Client: The target is an ester cyclase from Bacteroidota, possibly just one domain of it.

Target sequence: MAQHPASATAPTDLPAPVSAELAGTVSSVKSPKEIVKDFLSQVRSGLYPEKAGAYMADTVLAHQINSENPVTVRRTPANYTAHVREFLTLFGRFEFEITELLAEDDKVYARWIQKGIHQSAIDNYEPTGLPLIEFTSAVYRVEKEKIVEYWIQSDRQGMDEQLKKNAVLASGK

Starting minibinder: RRRKAPMTADTRDMAEQVAEALVAHARKTGLGGLSAEELYERARKRQFEFMPEFDEDEFLEILEEAKR

Predicted starting complex, target first:
Amino acid sequence: MAQHPASATAPTDLPAPVSAELAGTVSSVKSPKEIVKDFLSQVRSGLYPEKAGAYMADTVLAHQINSENPVTVRRTPANYTAHVREFLTLFGRFEFEITELLAEDDKVYARWIQKGIHQSAIDNYEPTGLPLIEFTSAVYRVEKEKIVEYWIQSDRQGMDEQLKKNAVLASGK
Amino acid sequence: RRRKAPMTADTRDMAEQVAEALVAHARKTGLGGLSAEELYERARKRQFEFMPEFDEDEFLEILEEAKR
């Protein structure tokens, strides 16, 4: 209801409606959940990799939470754009589906499925043209409507097993 | 097989950060004696998300530098 009964906005003794500034502020601010949803659907999905800066801070701490080799790297919008473009090279125009999205305070848990095809070399596996499916989960931390940090884990063993199985299938004809 | 274009400055900076983290982690966990090639192989299998961005030859050079 964006009406302006502001007609009656005379600031008098009555309990006044919330000021336009306050209402505008509330309506114009995206929640952490909305920021992460939009980031995943617009950027990580491969649709608009170049829009990474709309959702990411200038420097983002990206934690790879693998117990054998935990690694944190600094992502920038530019290197994230390049990252997504590499995925498009490896997997083609992949399908992308957010399967869970939960938020508490400044953190957002997301899980997604990526379904593509093996169209460029991955590690020592030559392209097979066969399907590759990746399951990923991550927690994003949002400050001031920008992602500033995330903890990510992908089903790397499942991907490796698919690459191995596909290579055997391709060599067997 | 076709060689990738050289890594951009942004990608190389990230590769340097990754290499430093991998060497530091190896030292903490008693694996400081691993060669750069061994570290690369472990990283390749464990760091799928960003490893495709790195040229193998360039990343091995960066790992050698980080081990110093």

Where does the binder sit?

Consultant: Against the target's strand residues Gln64, Val71 and Val73 to Arg75, the loop around Glu68, and helical residues including His83, Phe87 and Arg156. The binder uses two helices and the loop after the second. All structures and binding effects here are a model's predictions, presumably reasonable but never measured.

Client: What does R46Q/P52A/E53Q do?

Consultant: Predicted binding is weaker than for the start. Binder Arg46, in helix 2, and Glu53, in the loop, formed salt bridges with target Glu68 and Arg75, while Pro52 rested on target Leu90. The variant has no reliable pose, and no single swap can be blamed.

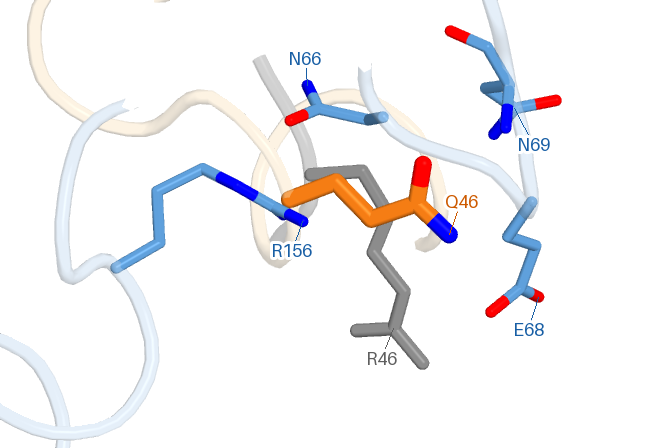
R46Q overlaid on the earlier pose near target Glu68 and Arg156, with the old side chain gray, the new orange and target residues blue. Here and below, any dashes link polar atoms that lie close in one sampled model; some don't hold up in repeat predictions, and the text doesn't count them.

Client: And L22F/Q47T?

Consultant: This is less likely to bind, by the model, and its placement is uncertain. Binder Leu22, in helix 1, touched target Asn69, whose backbone hydrogen-bonded to loop residue Gln47. Phenylalanine may be too bulky, or threonine too short.

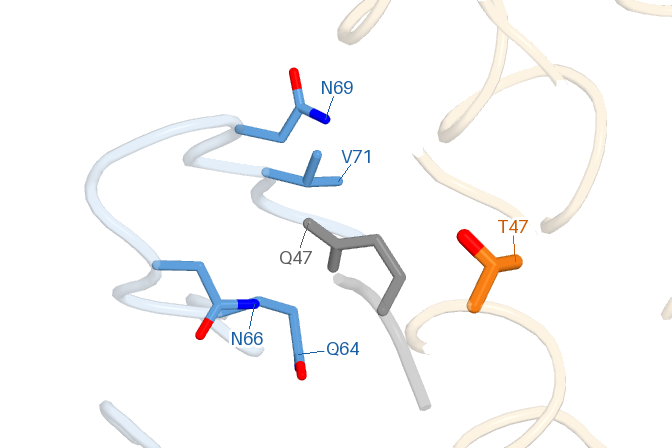
Q47T overlaid on the earlier pose beside target Asn69 and Val71.

Client: How about M14E/Q17E/P52K?

Consultant: Predicted binding weakens, with no dependable pose. In helix 1, binder Met14 lay against target Val73 and Arg75, and Gln17 bonded to the backbone of target Arg74. Adding charges here, or replacing Pro52 beside the target's hydrophobic Leu90, may disrupt packing.

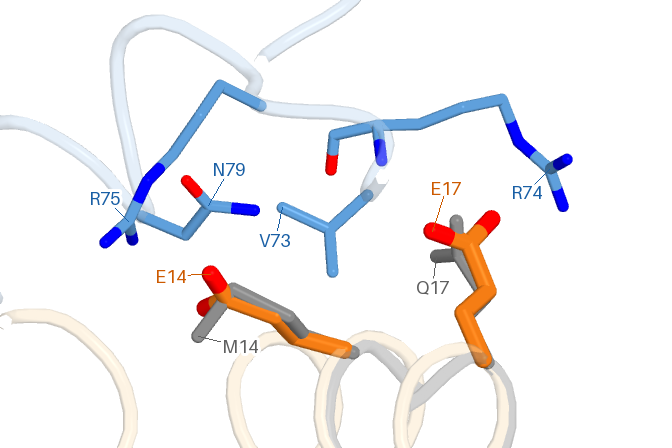
M14E and Q17E overlaid on the earlier pose by target Val73, Arg74 and Arg75.

Client: What about K4R/R46M/E49D?

Consultant: Predicted binding is about the same, so the start remains the running best. Binder Arg4 preserves lysine's salt bridge to target Glu86. Met46 still touches target Glu68, without the charge pairing. In the loop, Asp49 loses glutamate's hydrogen bonds to target His83, though binder Met14 and Pro52 gain packing that may compensate.

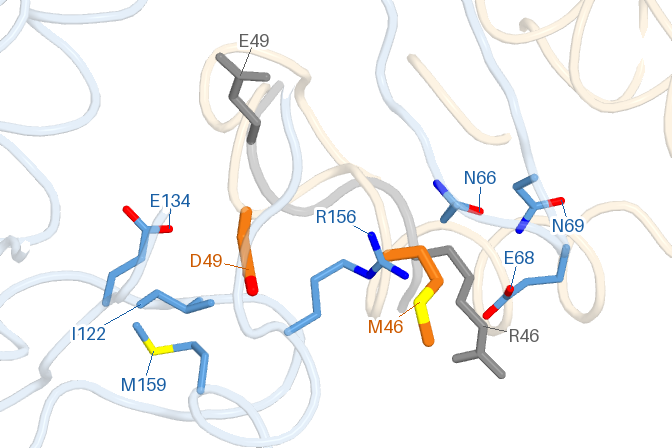
E49D and R46M with target Glu68, Glu134 and Arg156.

Client: And R46Q/E49F/E53Q?

Consultant: Predicted binding is stronger, making this the running best. Binder Gln46 hydrogen-bonds to target Asn66, and Phe49 leaves target His83 to lie against Ser154, Arg156 and Met159. Gln53 gives up the salt bridge to target Arg75. Two of these swaps fared poorly alongside P52A, so the new aromatic packing or the retained proline may matter.

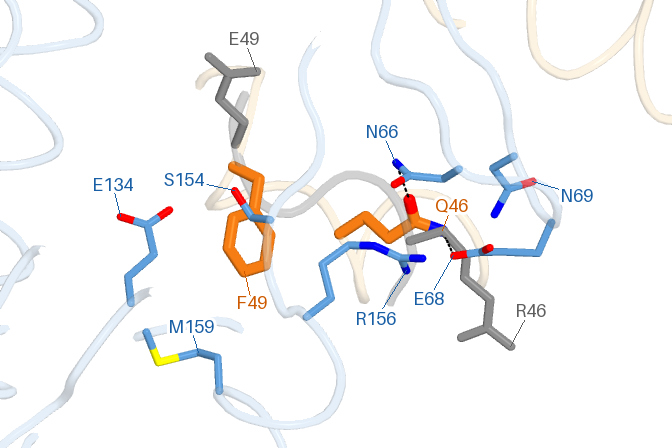
E49F and R46Q among target Asn66, Glu68, Ser154, Arg156 and Met159.

Client: What happens with V18A?

Consultant: It is much less likely to bind, by the model, and finds no convincing pose. Binder Val18 only grazed target Val71 and Val73, so contacts explain little. Perhaps it supports helix 1 within the binder.

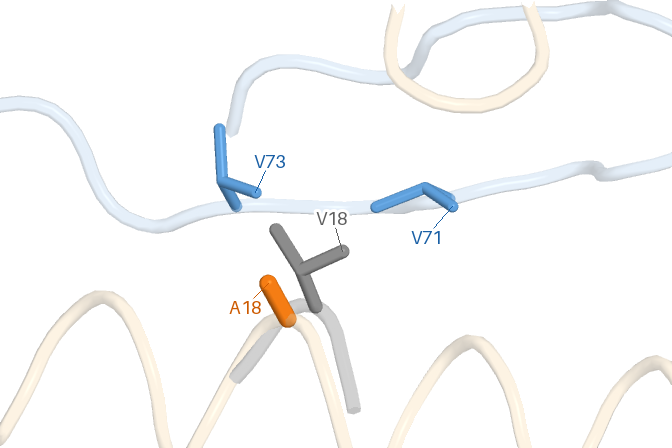
V18A overlaid on the earlier pose near target Val71 and Val73.

Client: And D13E/H25N?

Consultant: Predicted binding hardly changes, and neither swap is kept. Binder position 13 has no lasting target contact either way. In helix 1, Asn25 trades histidine's hydrogen bonds to the target's Ser67 and Glu68 backbone for bonds to Asn69 and the Pro70 backbone. The pose shifts, moving binder Phe49 onto target Phe87 and Phe91.

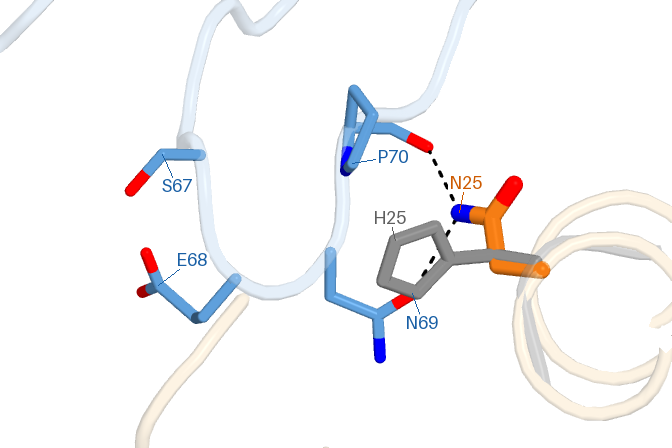
H25N beside target Ser67, Glu68, Asn69 and Pro70.

Client: How does V18I/Q53I fare?

Consultant: Predicted binding is much weaker, with no trustworthy pose. Both binder residues touched the target only lightly, so contacts leave this unexplained. Position 18 may need valine's exact size, but Ile53 could also be responsible.

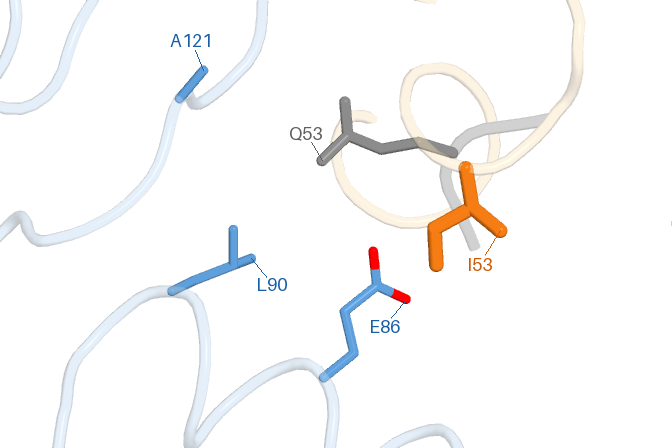
Q53I overlaid on the earlier pose near target Glu86, Leu90 and Ala121.

Client: What about H25N/F49D?

Consultant: This is far more likely to bind, by the model, and becomes the running best. Binder Asn25 again bonds to target Asn69 and Pro70. In a shifted pose, Asp49 replaces phenylalanine's packing with a salt bridge to target Arg75 and backbone hydrogen bonds to Gln64, Arg75 and His83. That network plausibly helps, but each residue appeared earlier without a gain, so the combination may be what counts.

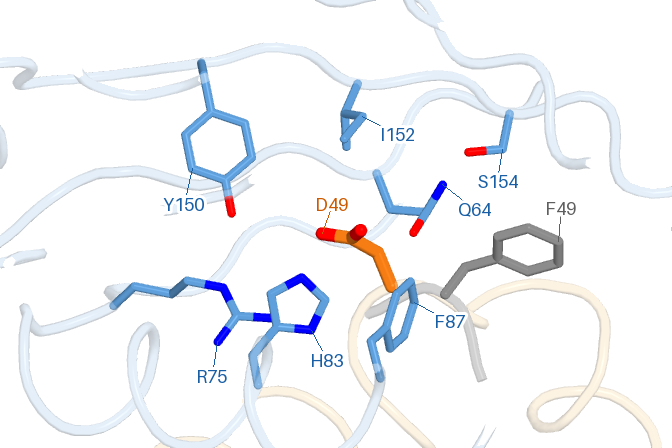
F49D among target Gln64, Arg75, His83 and Ile152.

Client: And R44Q/Q46R/F48R?

Consultant: Predicted binding becomes far weaker, and the pose is unreliable. In helix 2, binder Arg44 leaned on target Asp123 and Gln46 bonded to Asn66 and Asn69. The loop's Phe48 nestled against target Phe87, Leu90, Phe91 and Ile122, a hydrophobic patch that probably suits a charge poorly.

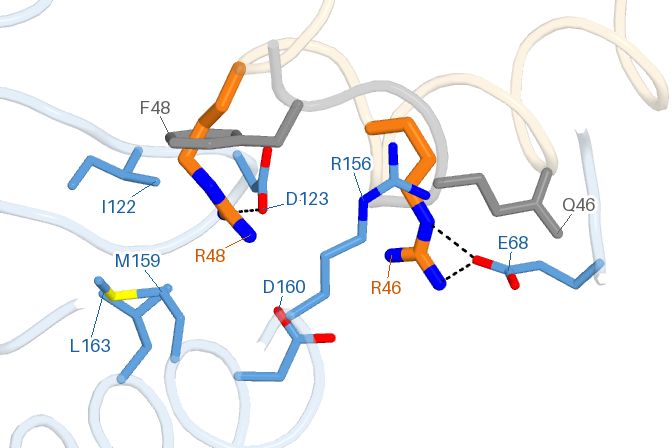
F48R and Q46R with target Glu68, Ile122, Asp123 and Arg156.

Client: What does F48R do alone?

Consultant: Predicted binding is again much weaker. Binder Arg48 still touches target Phe87 and Phe91 and gains a salt bridge to Glu134, but the pose shifts and Gln46 loses its bond to target Asn66. The charge pair apparently cannot replace the aromatic ring's fit.

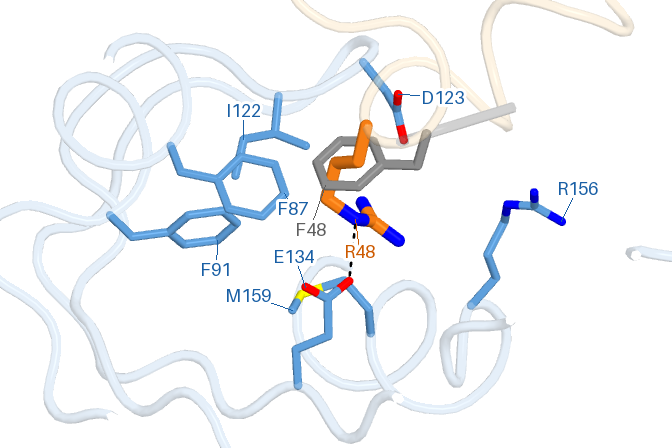
F48R among target Phe87, Phe91, Glu134 and Met159.

Client: And M14S?

Consultant: By the model, it is far less likely to bind, with no settled pose. Small, polar serine probably cannot cover target Val73 and Arg75 as binder Met14 did.

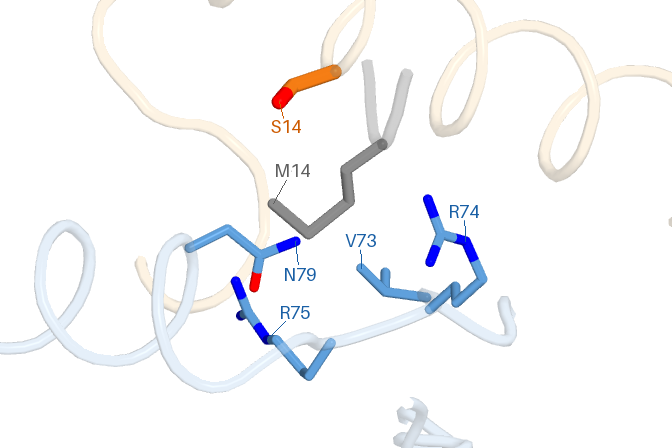
M14S near target Val73, Arg75 and Asn79.

Client: How about Q53S?

Consultant: Predicted binding weakens sharply. In the running best, binder Gln53 now hydrogen-bonds to target Arg75 and the Asn79 backbone, and rests on His83. Serine merely brushes target Glu86, and seems too short to reach those partners.

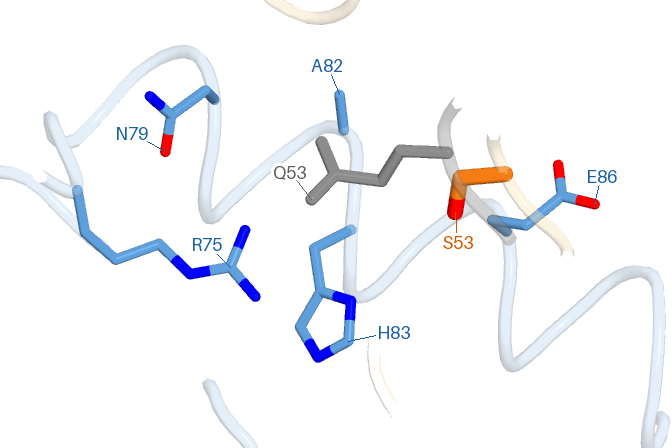
Q53S with target Arg75, Asn79, His83 and Glu86.

Client: And F48K/D49E?

Consultant: That variant is much less likely to bind, by the model, and cannot be placed with confidence. Binder Lys48 removes the ring from the hydrophobic patch, while the longer Glu49 may upset the network around target Arg75. Given F48R, losing phenylalanine could be enough.

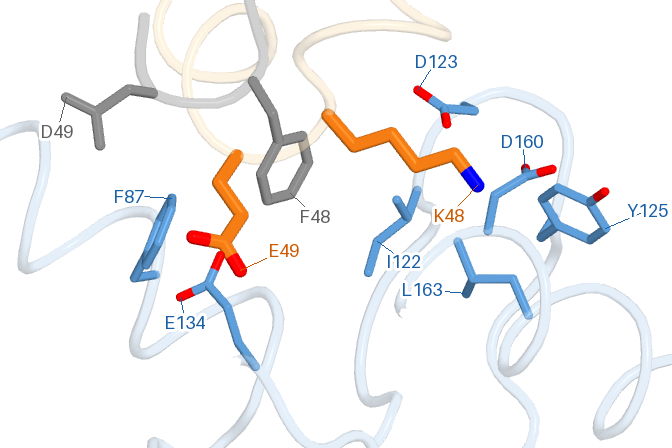
D49E and F48K overlaid on the earlier pose near target Phe87, Ile122 and Glu134.

Client: What does M14L do?

Consultant: It gives stronger predicted binding and takes over as the running best. Binder Leu14 keeps methionine's contact with target Val73 and touches Asn79 instead of Arg75. Binder Gln46 and Gln47 gain hydrogen bonds to target Arg156, though Lys45 loses a salt bridge to target Asp160. Together with serine's result, this suggests position 14 needs hydrophobic bulk.

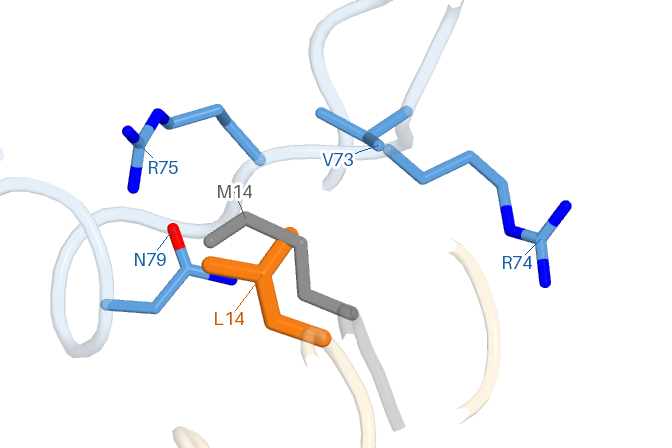
M14L beside target Val73, Arg75 and Asn79.

Client: And L22A/R42Y?

Consultant: Predicted binding is far weaker. Binder Tyr42, in helix 2, packs against target Glu68 and Asn69 and bonds to the Glu68 backbone, where arginine made only slight contact. Ala22, like leucine, scarcely meets the target. However, binder Gln47 loses its hold on target Arg156, and Asp49 nears the like-charged target Glu134, which may outweigh the gains.

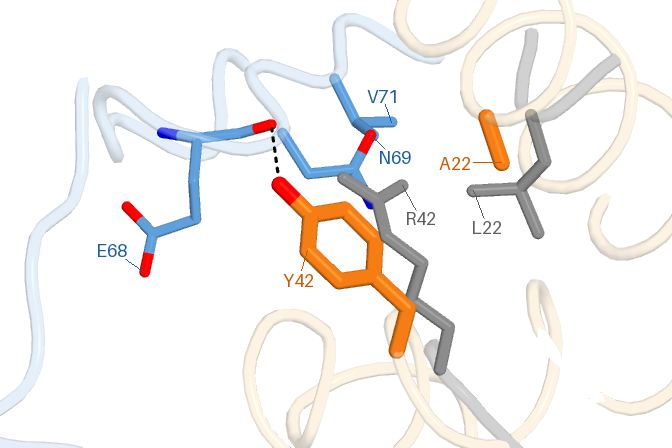
R42Y and L22A with target Glu68, Asn69 and Val71.

Client: Which design comes out best overall?

Consultant: The one carrying M14L/H25N/R46Q/E49D/E53Q relative to the start. Its predicted binding is much stronger, and its interface is confidently modelled.

Final sequence: RRRKAPMTADTRDLAEQVAEALVANARKTGLGGLSAEELYERARKQQFDFMPQFDEDEFLEILEEAKR

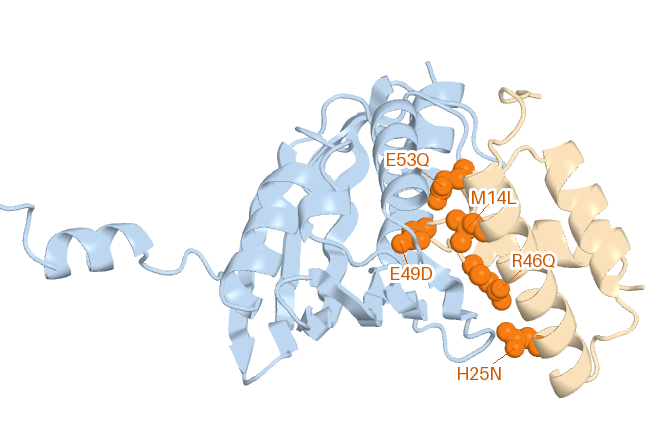
The final complex, with the target pale blue, the binder pale orange and side chains that differ from the start as orange spheres.

Client: So what does this target want from a binder?

Consultant: On helix 1, the predictions favor hydrophobic leucine at 14 against target Val73, valine at 18, and hydrogen-bonding Gln17 and Asn25 along the target's strand and loop. On helix 2, they retain Arg44 paired with target Asp123 and neutral Gln46 bonded to target Asn69.

In the binder's loop, they favor Gln47 at target Arg156, short, acidic Asp49 at target Arg75, and a long polar Gln53 reaching Arg75 and Asn79. Position 48 favors phenylalanine, although its modelled partners vary and end up as target Gln64, Asn66, Asn69 and Val71.

They argue against shrinking 14, 18 or 53, and against a positive charge at 48, even when it offers a new salt bridge.